# Shaping a nanobody against a PqqD family protein

An arginine stands on a helix of this PqqD family protein from Bacillota, with tyrosines beside it and an acidic strand and loop nearby. Together they form the target site. All structures and binding effects here are predicted by computation, and none is measured.

Target sequence: MEKQAQDTKHNFALYVPEIKQENWEEKDGKVIIHIKVTDPVKKFLAWMVKRTPETKLELDERCSTVWKYIDGKRTVYDIAKLMAETYKENVDGELYRLVTYLKYISKRGWIRFKEYDKEVEI

Starting nanobody: QWQLVESGGGLVQAGGSLRLSCTASGFTGTILAMGWYRQTAGNEREWVAFINSDGSTLYADSVKGRFTISRDNAKNTVYLQMNSLKPEDTAVYYCAALATGNRLSNIWGQGTPVTVSS

The two are predicted to dock like this:
Amino acid sequence: MEKQAQDTKHNFALYVPEIKQENWEEKDGKVIIHIKVTDPVKKFLAWMVKRTPETKLELDERCSTVWKYIDGKRTVYDIAKLMAETYKENVDGELYRLVTYLKYISKRGWIRFKEYDKEVEI
Amino acid sequence: QWQLVESGGGLVQAGGSLRLSCTASGFTGTILAMGWYRQTAGNEREWVAFINSDGSTLYADSVKGRFTISRDNAKNTVYLQMNSLKPEDTAVYYCAALATGNRLSNIWGQGTPVTVSS
Repeated sequence: MEKQAQDTKHNFALYVPEIKQENWEEKDGKVIIHIKVTDPVKKFLAWMVKRTPETKLELDERCSTVWKYIDGKRTVYDIAKLMAETYKENVDGELYRLVTYLKYISKRGWIRFKEYDKEVEI
Repeated sequence: QWQLVESGGGLVQAGGSLRLSCTASGFTGTILAMGWYRQTAGNEREWVAFINSDGSTLYADSVKGRFTISRDNAKNTVYLQMNSLKPEDTAVYYCAALATGNRLSNIWGQGTPVTVSS
């Protein structure tokens, strides 16, 4: 009966994220991700005007704070605890929001998760 | 440019119900999750409920069993059904979204006041 909640929440909370995207900077407290342009036409056009073929995407303050907590050692749950302390919020609420964000940036290829446990007990 | 627009707040007696709505107006990106926060004067903003794009939900302990969050994907709208209201639920309720576009950002509405009288 409790399996579904544990399977979706606790399994992911024990994962350890690490930054995969190397080209990023911090400006005014916010993280800016530098995304390579892969379209050959856009790459050629950038070369013609002597520009680097990349675009930039800014993370807002909250998303940037999470990014800076990703150190390849903290679990998703550890990061949720830090976020809850920083924003004076309930850990469970932070965990759900954090999971949504981490899954998105993982899908974008900006982070990866270390394999740490091949069995999750219910 | 684009914004979250809340509605449905007001005055209600303890034990009563209200339904809040929040619609993304002028939005062309992707909404990853939407939720509700609330704030009383002089206090930090408190998380209330979230709903993910896949429909999964989570609630703060203080509102479990009384509040229900739901969404209409076609309208980019989220609802908060608030039942069995208590004076302690009195606050300004803010809609929030995690969204993509030119930036990855947390977007807030302007807030809708809810007053629960005894």

Numbering runs sequentially along each chain, without an antibody scheme. Each step mutates the running best, initially the starting nanobody, and only improvements carry forward.

## Phe50Leu, Arg103Phe and Asn106His

Do Phe50Leu, Arg103Phe and Asn106His together favour or disfavour binding? They are predicted to disfavour it strongly. Originally, binder Phe50 lies against target Tyr96 and Arg97, binder Arg103 pairs with target Glu58, and binder Asn106 hydrogen-bonds to target Asp60 and Arg97. The variant cannot be placed reliably, and no single mutation can be blamed.

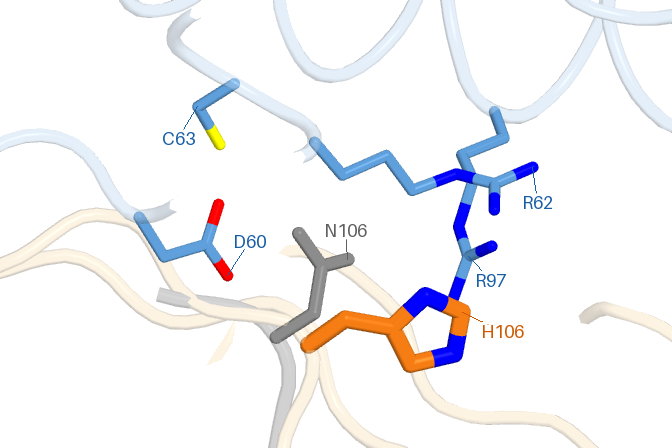
Asn106His is overlaid on the earlier pose near target Asp60 and Arg97, with the old side chain gray, the new orange and target residues blue. In every panel, a dashed line is a polar contact in that particular model; only those that persist from model to model count as bonds in the text.

## Leu98Val

Should Leu98Val keep, gain or lose binding? A large loss is predicted. This CDR3 leucine rests on target Thr100 and Tyr101. The variant's pose is uncertain, but valine may be too short to reach them.

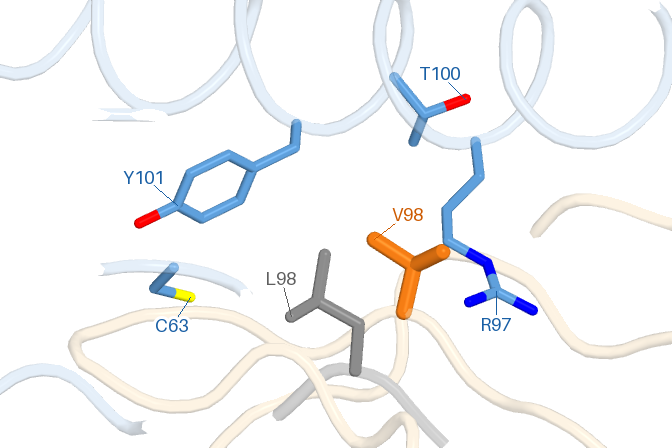
Leu98Val is shown with target Thr100 and Tyr101.

## Asn52His

Is Asn52His stronger than the running best? No, it is modelled as equivalent. Either CDR2 residue only grazes target Thr100, so little seems to be at stake. Binder Tyr37 switches its hydrogen bond from target Arg97 to the target's Gly93 backbone.

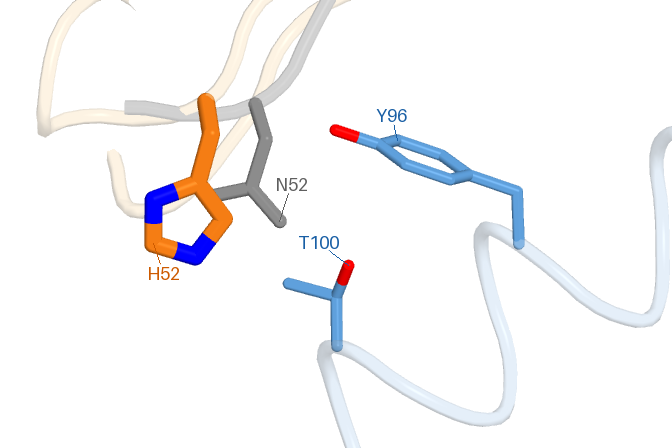
Asn52His appears with target Tyr96 and Thr100.

## Asn52Tyr

Does Asn52Tyr favour or disfavour binding? It is predicted to disfavour it. Asparagine's faint contact with target Thr100 does not explain this, and the variant has no dependable pose. Tyrosine may be too bulky where histidine fits.

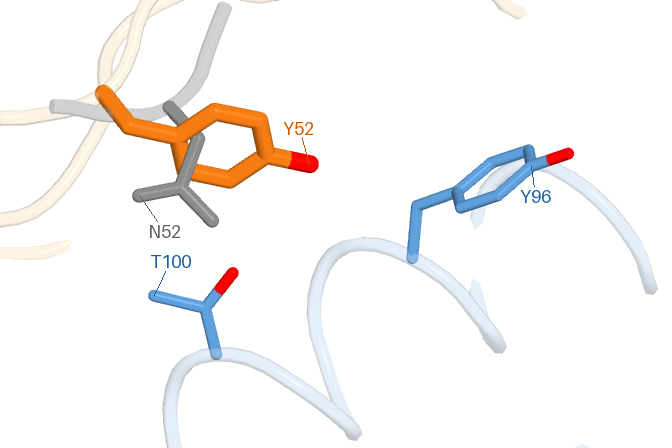
Asn52Tyr is shown with target Tyr96 and Thr100.

## Asn106Leu

Is Asn106Leu expected to keep, gain or lose binding? It is expected to lose heavily. This CDR3 asparagine touches target Arg62 and hydrogen-bonds to target Arg97 and, through its backbone, Asp60. Leucine's placement is unclear, but its nonpolar side chain probably suits these charged neighbours poorly.

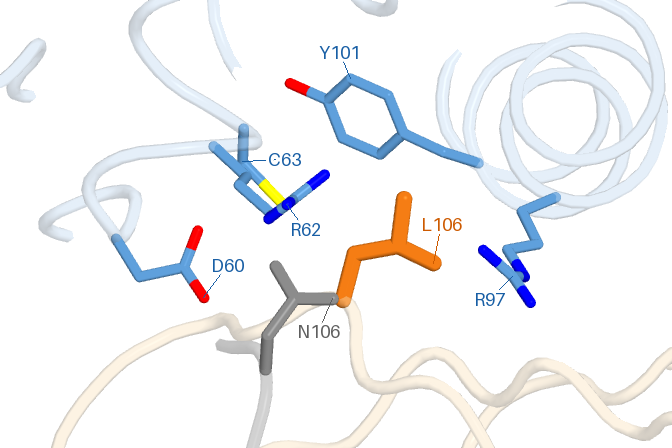
Asn106Leu appears among target Asp60, Arg62 and Arg97.

## Leu104Tyr

Does Leu104Tyr make a stronger binder? No, it is predicted to be far weaker. The CDR3 leucine nestles among target Leu59, Cys63, Tyr101 and Tyr104, while its backbone bonds to that of target Glu58 and Asp60. No reliable pose emerges for tyrosine, whose rigid ring may overfill this pocket.

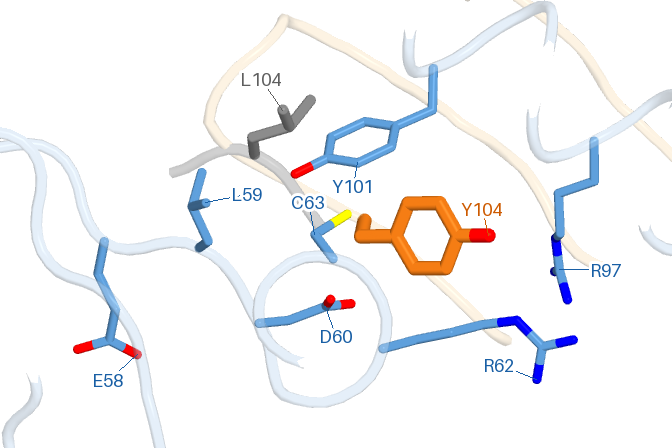
Leu104Tyr is overlaid on the earlier pose near target Leu59, Cys63 and Tyr101.

## Thr57Tyr

Does Thr57Tyr help or hinder binding? It is predicted to do neither. Neither CDR2 residue makes lasting contact with the target, which probably explains the tolerance. Binder Tyr37 again trades its bond to target Arg97 for one to target Gly93.

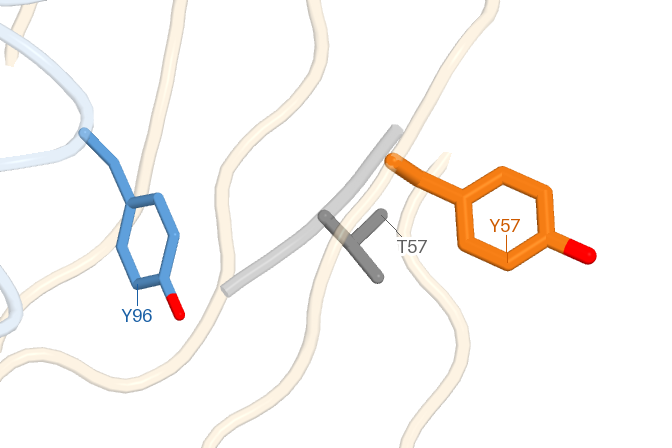
Thr57Tyr is shown with target Tyr96.

## Ala33Leu, Phe50Ile and Leu58Tyr

Should a variant with Ala33Leu, Phe50Ile and Leu58Tyr keep, gain or lose binding? A gain is predicted, and it becomes the running best. In CDR1, alanine hardly reaches target Thr100, whereas leucine presses against both that residue and target Arg97. In CDR2, Ile50 keeps phenylalanine's contact with target Tyr96 but gives up Arg97, and Tyr58 meets Tyr96 as leucine did. Fuller coverage of the helix may help, though no mutation can be credited alone.

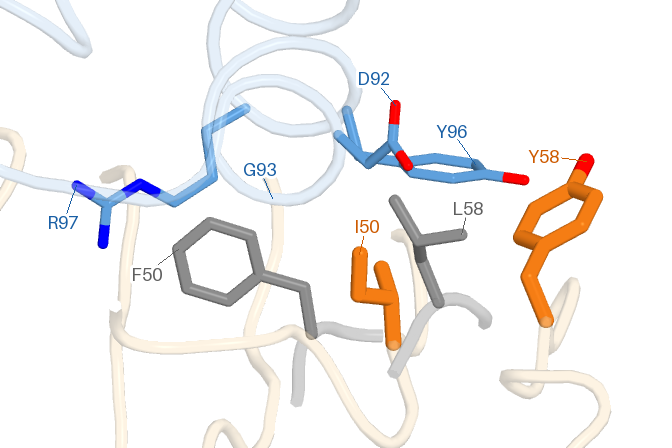
Phe50Ile and Leu58Tyr appear with target Tyr96 and Arg97.

## Leu33Asn, Tyr58Trp and Leu104Met

Do Leu33Asn, Tyr58Trp and Leu104Met make a stronger binder? No, predicted binding is about equal. Binder Asn33 loses target Arg97 but hydrogen-bonds to target Thr100, and binder Trp58 stays on target Tyr96. Flexible methionine preserves leucine's backbone bonds and pocket contacts, adding target Leu57. Binder Leu98 and Trp108 lose some packing, so gains and losses may cancel.

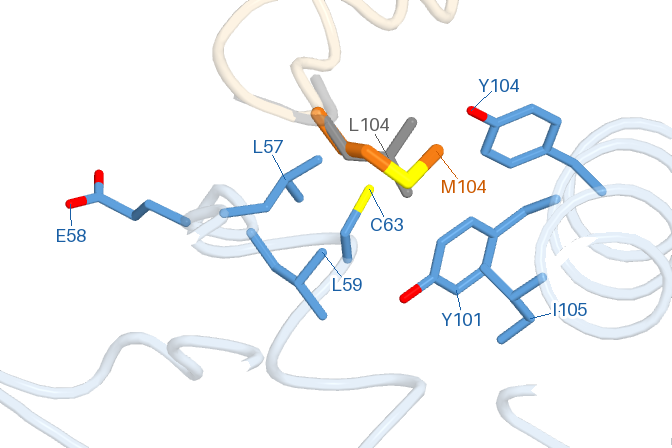
Leu104Met sits among target Leu57, Leu59, Tyr101 and Tyr104.

## Ser105His

Does Ser105His favour or disfavour binding? It is computed to disfavour it sharply. This CDR3 serine only brushes target Asp60 and Cys63. Histidine leans on Asp60, but binder Arg103 and Trp108 lose packing against target Glu58 and Glu89, respectively. The added bulk may displace the loop.

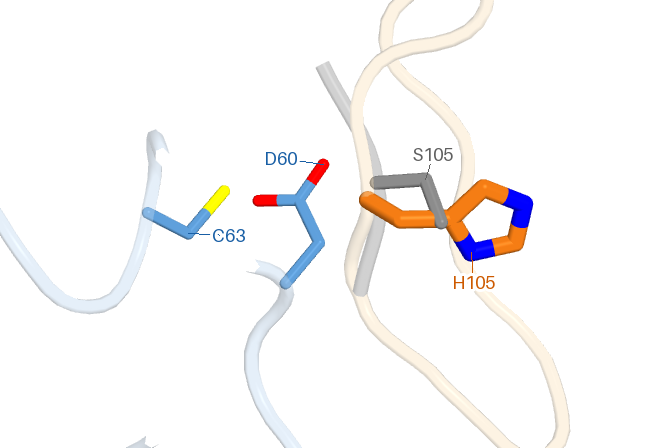
Ser105His is shown with target Asp60 and Cys63.

## Tyr58Lys

Is Tyr58Lys likely to keep, gain or lose binding? It is predicted to gain, and joins the running best. Lysine lies against target Tyr96 as tyrosine did, while binder Leu33 loses contact with target Arg97. Lysine's long chain and positive charge can suit an aromatic ring, but the contacts alone do not explain the gain.

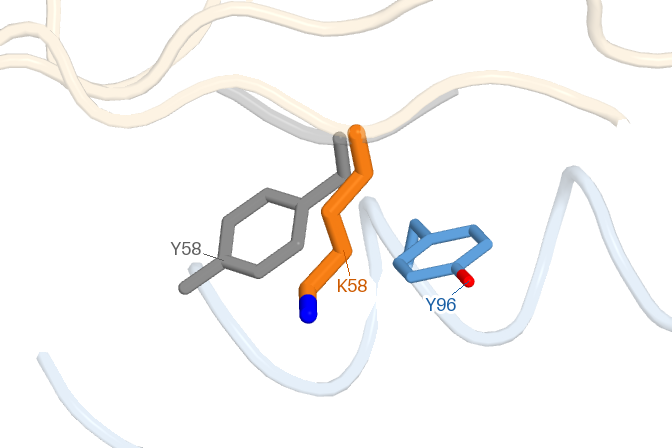
Tyr58Lys appears beside target Tyr96.

## Leu98Lys

Is Leu98Lys stronger than the running best? No, it is modelled as far weaker, with no trustworthy pose. Leucine covers target Thr100 and Tyr101, and burying a positive charge there, near target Arg97, is probably costly.

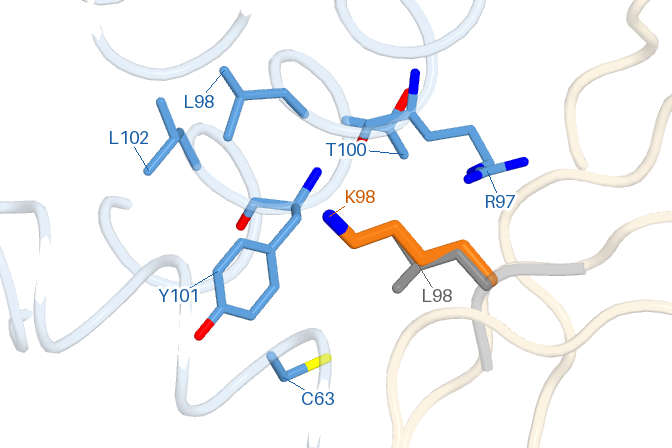
Leu98Lys is overlaid on the earlier pose near target Arg97, Thr100 and Tyr101.

## Ala96Glu

Does Ala96Glu favour or disfavour binding? It is predicted to disfavour it. The CDR3 alanine scarcely meets target Arg97, whereas glutamate forms a salt bridge with it. Binder Tyr37 and Asn52 also gain hydrogen bonds, but binder Glu44 and Trp108 lose interactions with target Glu89. Those losses, and the cost of stripping water from glutamate, may outweigh the new bonds.

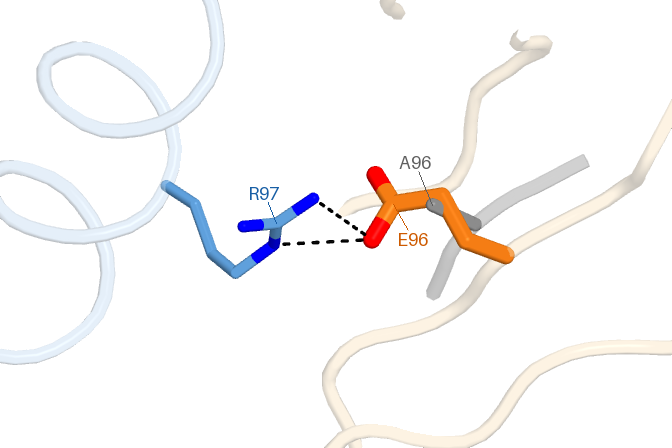
Ala96Glu is shown with target Arg97.

## Arg103Phe

Should Arg103Phe alone keep, gain or lose binding? A large loss is expected. The CDR3 arginine forms a salt bridge with target Glu58, despite the like charge of target Lys30 nearby. Phenylalanine still touches Glu58 but cannot pair with it, suggesting that the charge matters.

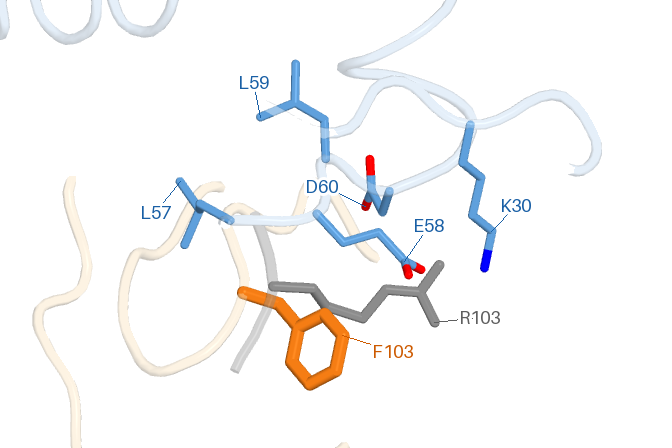
Arg103Phe appears with target Lys30 and Glu58.

## Asn106Tyr

Does Asn106Tyr make a stronger binder? No, it is predicted to be much weaker. Tyrosine keeps the backbone bond to target Asp60 and the contact with target Arg62, but merely rests against target Arg97 where asparagine hydrogen-bonds. As with leucine, bulk seems a poor substitute for that bond.

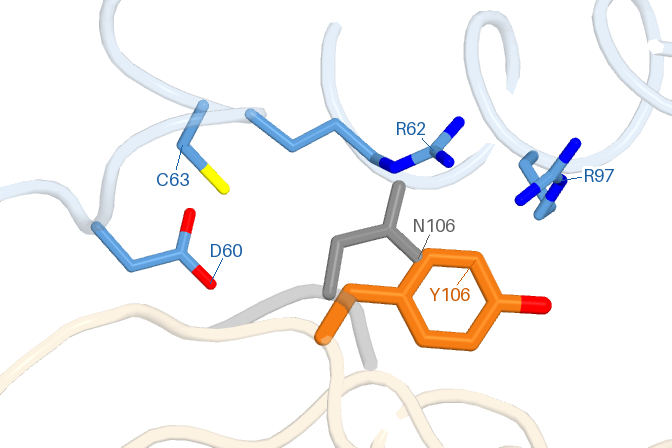
Asn106Tyr sits among target Asp60, Arg62 and Arg97.

## Ser105Asn

Does Ser105Asn help or hinder binding? It is predicted to hinder it greatly. Serine sits against target Asp60 in the running best, whereas asparagine only skims target Asp60 and Cys63. Binder Arg103 loses packing with target Glu58, and binder Trp108 its hydrogen bond to target Glu89. Even modest enlargement apparently unsettles the loop.

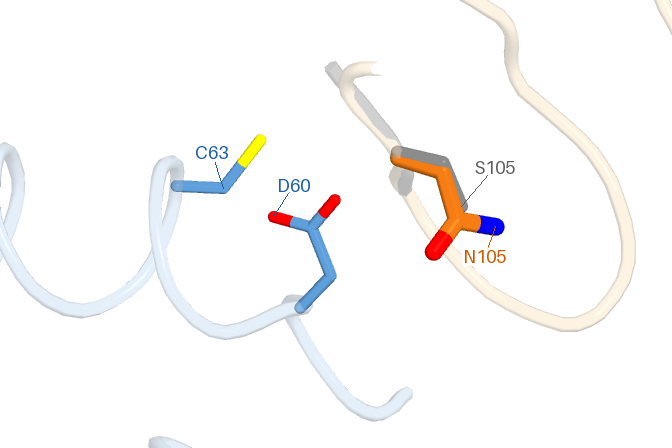
Ser105Asn is shown with target Asp60 and Cys63.

## Thr100Val

Is Thr100Val in the binder's CDR3 expected to keep, gain or lose binding? It is expected to gain, and is carried forward. Both side chains lie against target Tyr104. Valine has a methyl in place of threonine's hydroxyl, which probably suits the aromatic surface better while preserving the shape.

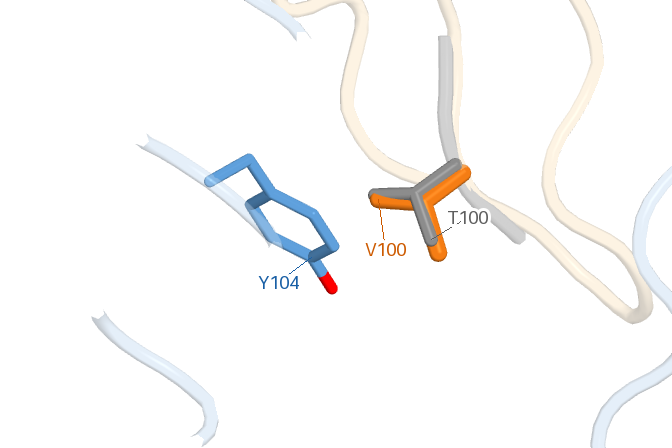
Thr100Val appears beside target Tyr104.

## Asn52Val

Is Asn52Val stronger than the running best? No, it is computed to be equivalent and is not retained. The marginal contact with target Thr100 disappears, apparently at little cost, while binder Trp47 picks up target Asp92.

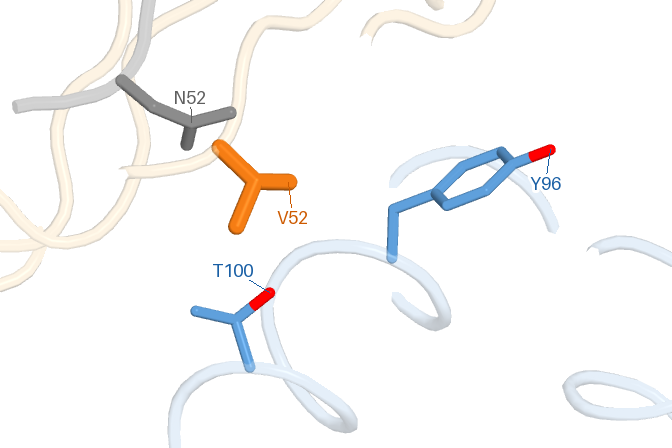
Asn52Val is shown with target Tyr96 and Thr100.

## What this target wants from a binder

The best design overall carries Ala33Leu, Phe50Ile, Leu58Lys (by way of tyrosine) and Thr100Val. It is predicted to bind far better than the start, with a confidently modelled interface.

Final sequence: QWQLVESGGGLVQAGGSLRLSCTASGFTGTILLMGWYRQTAGNEREWVAIINSDGSTKYADSVKGRFTISRDNAKNTVYLQMNSLKPEDTAVYYCAALAVGNRLSNIWGQGTPVTVSS

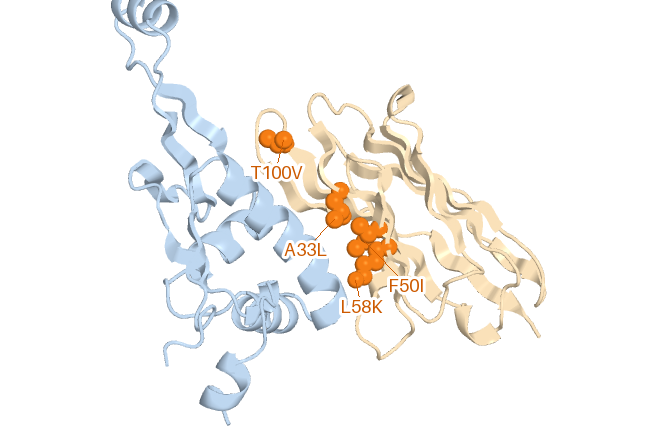
The final complex shows the target in pale blue and the binder in pale orange, with side chains that differ from the start as orange spheres.

The predictions favour a closely fitted CDR3. Binder Arg103 supplies a positive charge for target Glu58, and binder Leu104 fills a hydrophobic pocket while its backbone pairs with the target's. Methionine is tolerated there, at least alongside other mutations. Binder position 105 does best with a small serine, and position 106 with an asparagine that hydrogen-bonds to target Arg97.

Along the helix, the predictions favour aliphatic packing: binder Leu98 on target Thr100 and Tyr101, binder Val100 on target Tyr104, and binder Lys58 on target Tyr96. Binder Leu33 and Ile50 extend this surface, though their benefit is seen only in combination. Binder Leu32 and the framework's Tyr37, Trp47 and Trp108 complete the interface.

On the binder, the predictions argue against shortening or charging Leu98, enlarging Ser105, replacing Asn106 with leucine, and placing aromatic rings at 103, 104 or 106. They also disfavour glutamate at 96, despite its salt bridge. Positions 52 and 57 are more forgiving, apart from tyrosine at 52, but none of the mutations tried there brings a predicted gain.